# Substitutions in a nanobody against the RelE toxin

A largely helical protein surface poses a mixed chemical problem: a binder has to cover its nonpolar side chains while leaving nearby charges and backbone groups with partners, whether protein or water. The surface here belonged to an actinomycete RelE, the mRNA-degrading endonuclease of the RelBE toxin-antitoxin system.

Target sequence: MTGQPAPYVLAITPTARRQLAEYLPEAVAAAAYEFITGPLLDSPQRVGKQLRPPLEDRYSARRGTYRVIYRIDDDSHTVTVVDVAHRRDAYRSGR

Starting nanobody (VHH): DVQLVESGGGLVQPGGSLRLSCAASGRTSSIDVMGWFRQAPGKEREFIGAINIVLDVTYYAVSEKGRFTISRDNSKNTLYLQMNSLRPEDTAVYYCAATRRYLRSNMEGRVDYWGQGTLVTVSS

Backbone model:
């Protein structure tokens, strides 16, 4: 294992910022925040999957009760989080 | 290993304004949230508001009436509290606080680092 890359720089869109700060339940937001500021920035290609066209410029990482959608910009070494959603799998939804 | 130093306190007349500063030093890269508290004589410490530095989101205590504004400089190592339309009941020791954990609301019970405090006296 030669050389470990530096962690990516984090950017967060206004929508994702509001989801973390306001809309998500606090426990879910806290868990997502820890993932975003740690493992996601360490290995963004490994922790998620590239989405299919027409969204192939984005990745999705799923964890328990939440999902993070993000972009990877290798030229700027930046991960941009664009969406953080609560997964309703923990609730018995008929939908 | 994080040190918080408040400044800018002093004596001010009712209706006046004052800006407090909090300089953070040491291992500040582990700090995600910085905020302000105050404690008036004979009262419990009261949360004023905080900013999540990573998310760049500011939030205030529900009881805050909008006379105070929290901001920080571009370096993210200095936190400010702008206080306007000051009243005698704003007399208190003002404390800077910081924590490593994500918080949306009152930081009390979640603070990892406290400053020494700066006294603000509002009196004629």

All structures and binding effects described here were computed, not measured. Numbering is sequential along each chain and follows no antibody scheme. Each step made substitutions in the parent, the best binder design up to that point.

## Step 1: V54W+Y102L

Introduced into this binder, V54W+Y102L was a large predicted setback for binding. V54 in CDR2 had rested on target Y33, while Y102 in CDR3 had covered target A29, A30 and Y33 and hydrogen-bonded to the target's L20 backbone. The variant could not be placed reliably, and neither substitution could be blamed alone.

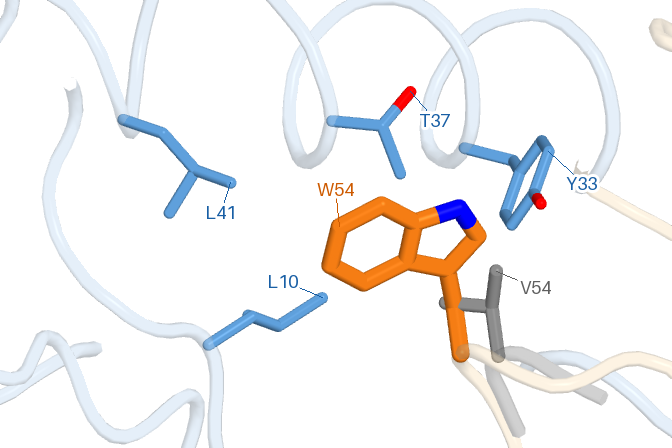
V54W near target L10, Y33, T37 and L41, with the old side chain gray, the new one orange and the target's residues blue. These views use one predicted model apiece and draw its polar contacts as dashes; the discussion ignores those that don't recur across predictions.

## Step 2: R104G

The R104G variant was dropped, with binding predicted to be worse. R104 in CDR3 had hydrogen-bonded to the target backbone at L20, A21 and L24 and lain against target A21, E22 and E26. Glycine has no side chain to do this work, which may be why no dependable binding geometry emerged.

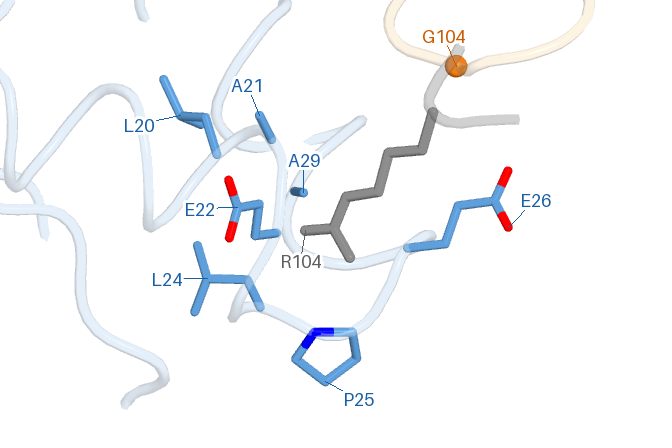
R104G beside target L20, A21, E22, L24 and E26.

## Step 3: N52L

With N52L, predicted engagement of the target intensified, and the variant became the parent. N52 in CDR2 had only grazed target Y33, whereas leucine settled against target A21, whose methyl group plausibly suited a nonpolar neighbour. Binder R104 gained a hydrogen bond from its backbone to target E26 but lost the one to target A21, and binder L55 left target Y33.

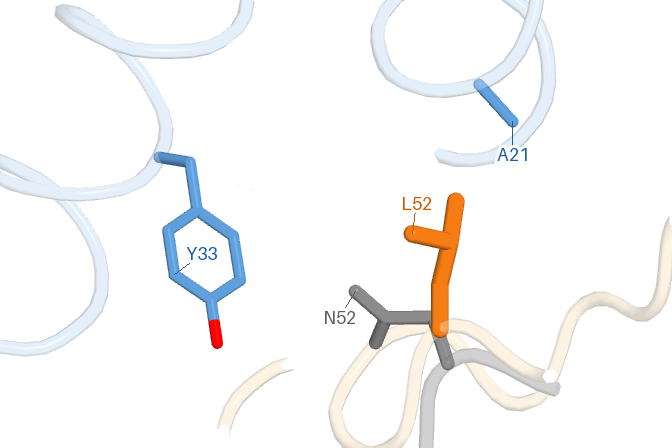
N52L with target A21 and Y33.

## Step 4: D32I

The D32I variant engaged the target more strongly than the parent did in the model, and was carried forward. D32 in CDR1 had both touched and hydrogen-bonded to target Y33. Isoleucine kept only the packing, suggesting that the hydrogen bond had not repaid the cost of stripping water from a carboxylate.

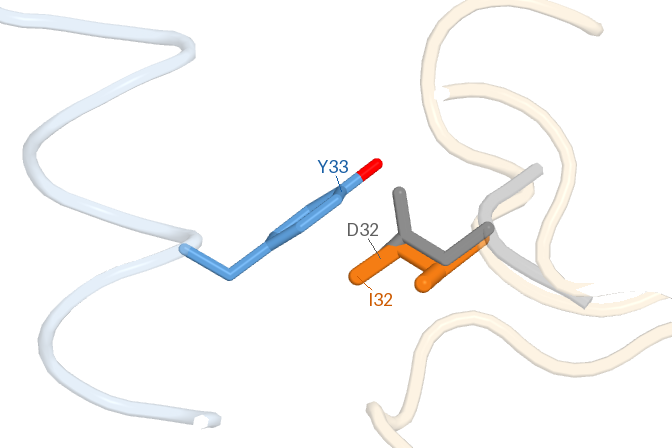
D32I next to target Y33.

## Step 5: L55I+Y102F

When L55I+Y102F was modelled, it appeared to impair binding. In CDR2, I55 preserved leucine's backbone hydrogen bond to target R17 and its contact with target L20, and also reached target A21. F102 stayed on target A29, A30 and Y33 but, lacking a hydroxyl, lost the bond to the target's L20 backbone. Either that loss or isoleucine's different branching could have been responsible.

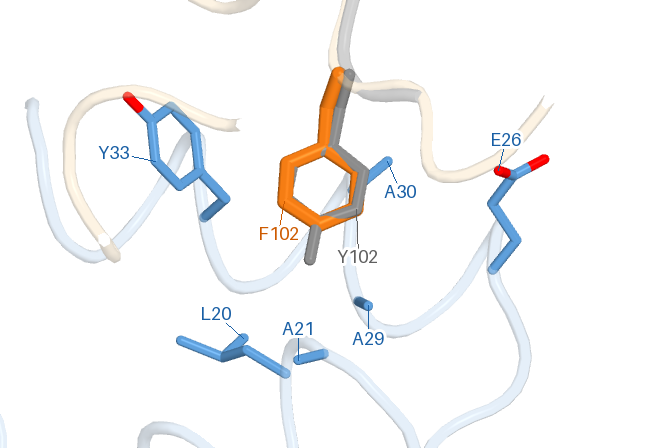
Y102F among target L20, A29, A30 and Y33.

## Step 6: Y102L

The Y102L variant was predicted to bind far worse. Leucine still met target A29, A30 and Y33 without the hydrogen bond to target L20, and binder R104 picked up a bond to the target's E22 backbone. The phenylalanine variant in step 5 had lost the same L20 bond and suffered less, so the flat aromatic ring probably mattered in itself.

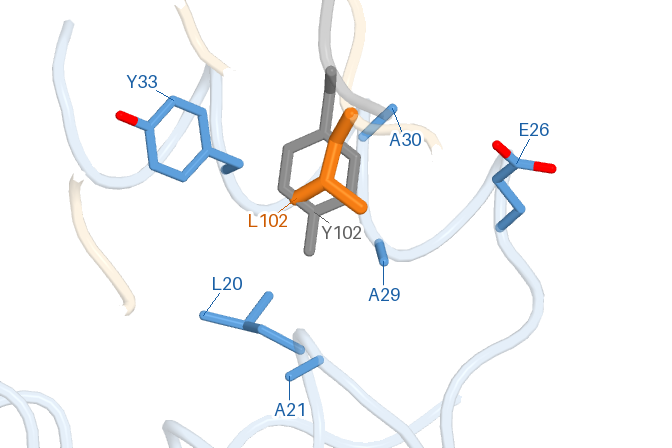
Y102L among target L20, A29, A30 and Y33.

## Step 7: R104P

Placed in the parent, R104P was a severe setback for computed binding. Arginine had bonded to the target backbone at L20 and L24, and through its own backbone to target E26. Proline has neither a guanidinium group nor a backbone NH, and it restricts loop shape, any of which could explain why no credible complex was found.

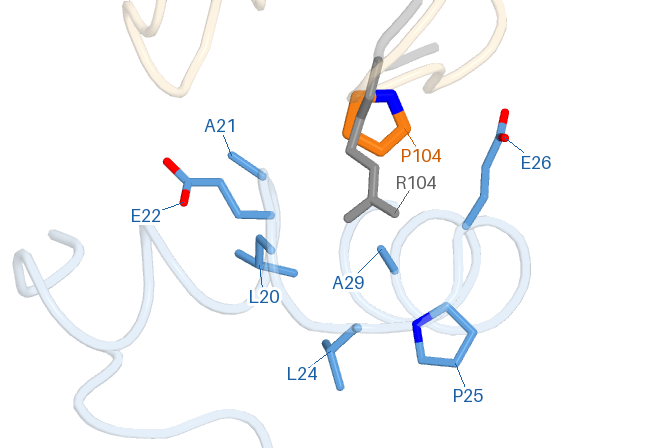
R104P beside target L20, L24, P25 and E26.

## Step 8: L55F+Y102V

The L55F+Y102V variant was discarded, as it was expected to bind much worse. It put a bulky ring where L55 had fitted against target L20, and a short side chain where Y102 had spanned target A29, A30 and Y33. Its position on the target was uncertain, so crowding and lost coverage remained conjectures.

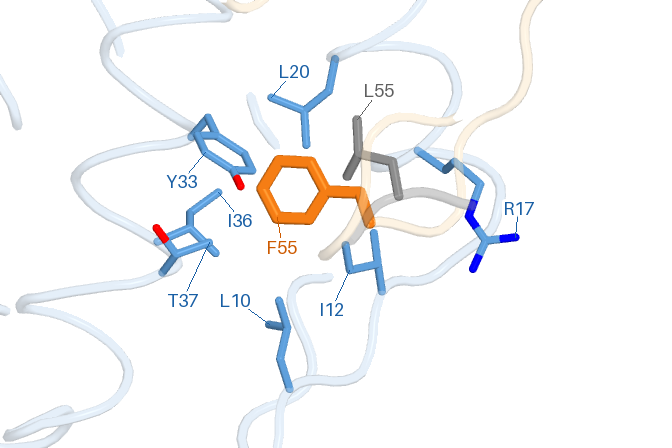
L55F near target I12, R17, L20 and Y33.

## Step 9: Y102I

Modelled engagement of the target by the Y102I variant waned sharply, and no trustworthy arrangement of the complex was obtained. Like leucine, isoleucine is nonpolar but lacks a flat face, which reinforced the inference that hydrophobicity alone did not satisfy the patch formed by target A29, A30 and Y33.

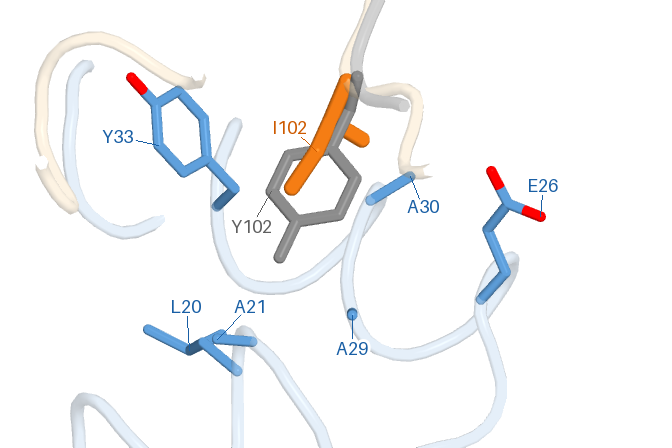
Y102I among target L20, A29, A30 and Y33.

## Step 10: L55V+Y102W

The L55V+Y102W variant was computed to engage the target far less strongly than the parent did. V55 touched target R17 and L20, and W102 covered target L20, A29, A30 and Y33, but both positions lost their hydrogen bonds. Binder V57 also came off target R17, and binder R104 exchanged its bond to target L20 for one to A21 and stopped packing against target E26. The larger indole may have displaced its neighbours, although its effect was not isolated.

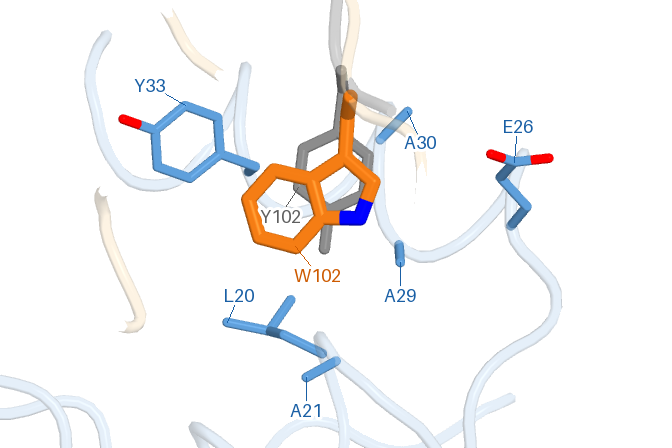
Y102W among target L20, A29, A30 and Y33.

## Step 11: V57L+R104K

The next model, V57L+R104K, appeared to impair binding greatly. V57 in CDR2 had sat against target R17 and A21, whereas leucine merely brushed A21. K104 retained its contacts with target E26 but bonded to the target backbone at A21 instead of L20 and L24. Lysine's amine probably could not bridge carbonyls as a broad guanidinium does, though either substitution may have contributed.

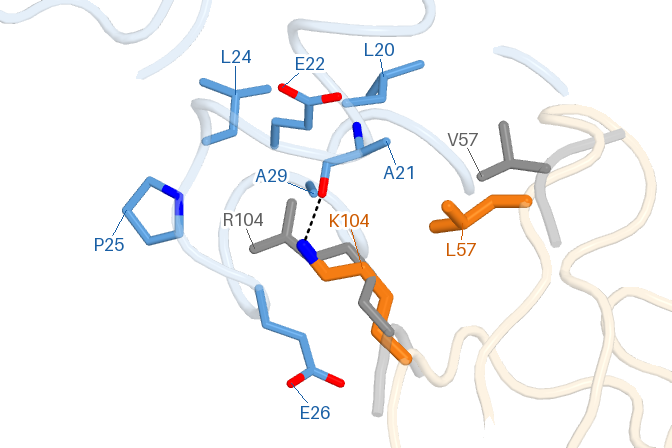
R104K and V57L, with target L20, A21, L24 and E26.

## Step 12: R104E

The R104E variant bound far worse in the prediction and had no reliable placement. Glutamate cannot donate hydrogen bonds to the carbonyls of target L20 and L24, and its negative charge was probably unwelcome near target E22 and E26.

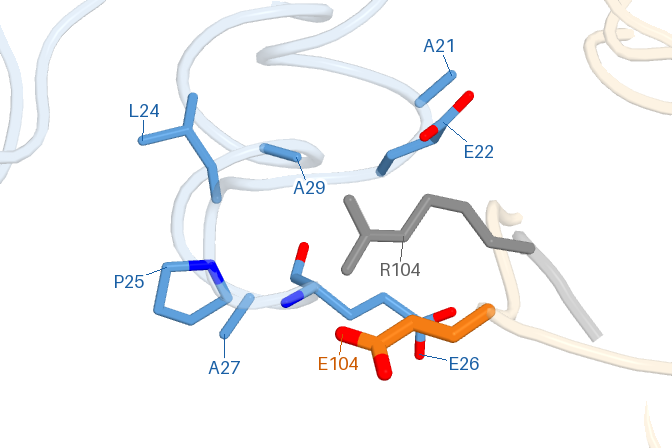
R104E, laid onto the parent's pose, near target A21, E22, L24 and E26.

## Step 13: R104Y

Introduced into the parent, R104Y was a predicted setback for binding. Tyrosine lay against target L20, A21 and E26 and bonded to the target backbone at L24 and E26, but no longer at L20. Target E26 also gained a hydrogen bond from binder S105 and a salt bridge with binder R110. These ample contacts did not readily explain the decline; arginine's charge or its bond to target L20 may have been worth more.

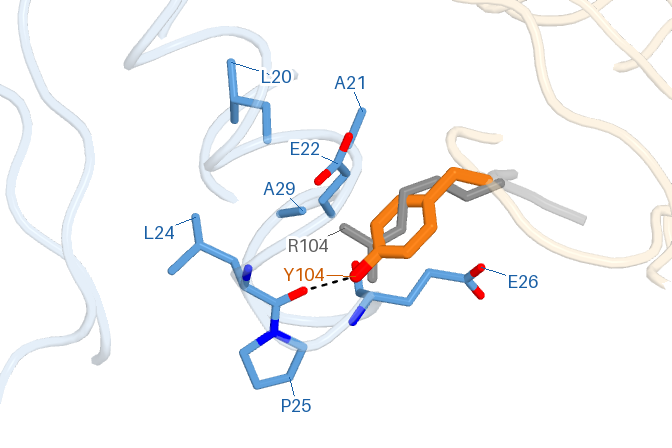
R104Y beside target L20, A21, L24 and E26.

## Step 14: Y102F+S105G

The Y102F+S105G variant was a keeper, predicted to bind better, and became the parent. F102 gave up the hydrogen bond to target L20 but added target E26 to its packing against A29, A30 and Y33. S105 had scarcely reached target E26, and glycine made no lasting contact. Elsewhere, binder Y59 bonded to the target's A21 backbone, binder R104 met target E22, and binder R110 formed a salt bridge with target E26. Glycine may have let CDR3 settle differently, but neither substitution was tested alone.

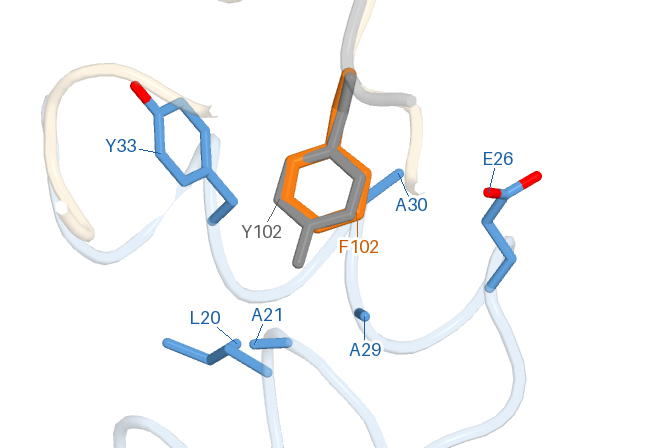
Y102F among target E26, A29, A30 and Y33.

## Step 15: I32D+L52N

With I32D+L52N, which restored two starting residues, predicted engagement fell steeply. D32 regained its hydrogen bond to target Y33, and N52 skimmed the same residue. Binder R104 recovered its bond to target A21, but binder Y59 lost its own, and binder F102 and R110 both parted from target E26. L52 had made no persistent target contact in this parent, so any benefit from it was probably indirect, perhaps through loop shape.

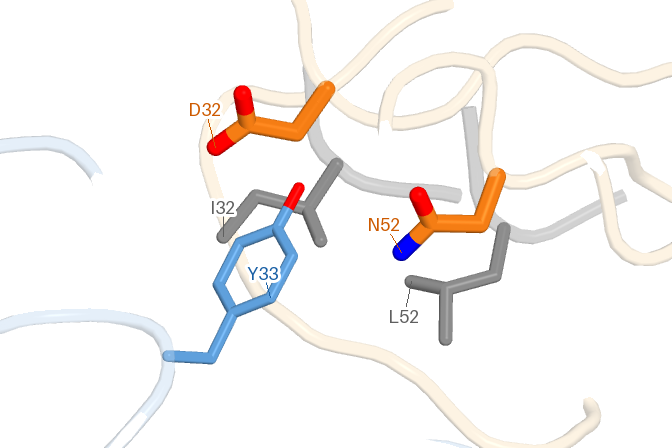
I32D and L52N with target Y33.

## Step 16: I32W+R110S

The I32W+R110S variant engaged the target much less strongly than the parent did in the model. W32 kept isoleucine's contact with target Y33 and extended to target E34, while S110 lost the salt bridge to target E26. Binder V54 reached target T37, and binder R104 bonded to the target's A21 backbone but no longer packed against target E26. The missing charge, the added bulk or both could have caused the drop.

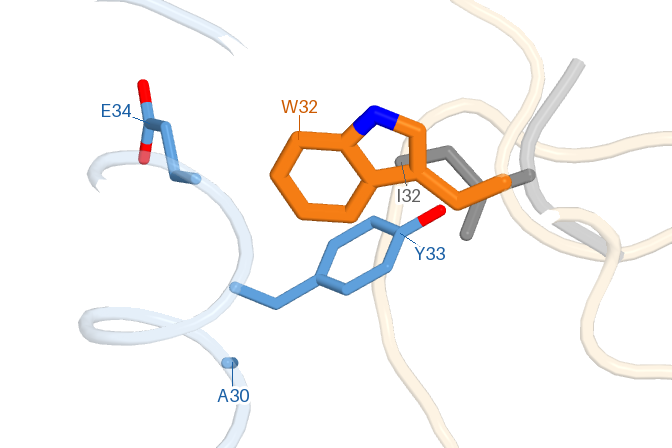
I32W near target A30, Y33 and E34.

## The resulting design: D32I+N52L+Y102F+S105G

The best design came from step 14. It was predicted to bind far better than the starting nanobody, with a confidently modelled interface.

Final sequence: DVQLVESGGGLVQPGGSLRLSCAASGRTSSIIVMGWFRQAPGKEREFIGAILIVLDVTYYAVSEKGRFTISRDNSKNTLYLQMNSLRPEDTAVYYCAATRRFLRGNMEGRVDYWGQGTLVTVSS

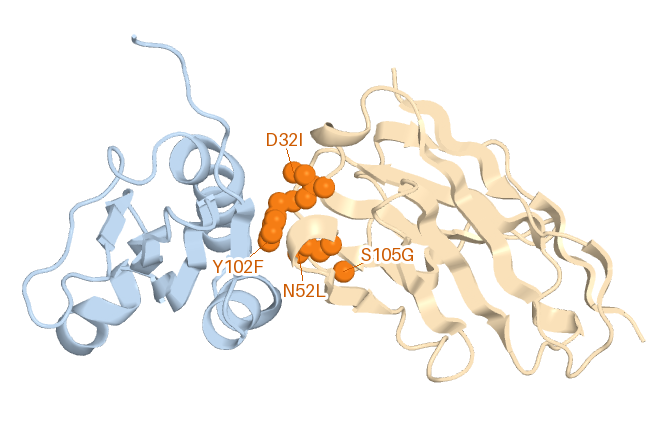
The whole final complex, with the target pale blue, the binder pale orange and the side chains that differ from the start as orange spheres.

## What this target wanted from a binder

The predictions favored two anchors in CDR3. At binder position 104, arginine bridged the target backbone at L20 and L24 beside acidic E22 and E26, and it outperformed every replacement tried. At position 102, a six-membered aromatic ring suited target A29, A30 and Y33, and its hydroxyl was dispensable when G105 was present.

Around these anchors, the predictions favored nonpolar I32 and L52 in the binder over the polar originals. Binder I32 and V54 covered target Y33, and binder L55 and V57 covered the target's R17, L20 and A21. Polar support came from binder Y59 at the target's A21 backbone and binder R110 at target E26.

The models argued against aliphatic residues at 102 and especially against proline or glutamate at 104. Tryptophan at 32, 54 or 102 and replacements at 55, 57 or 110 also fared poorly, though only paired substitutions tested them. Added contacts alone did not ensure better predicted binding.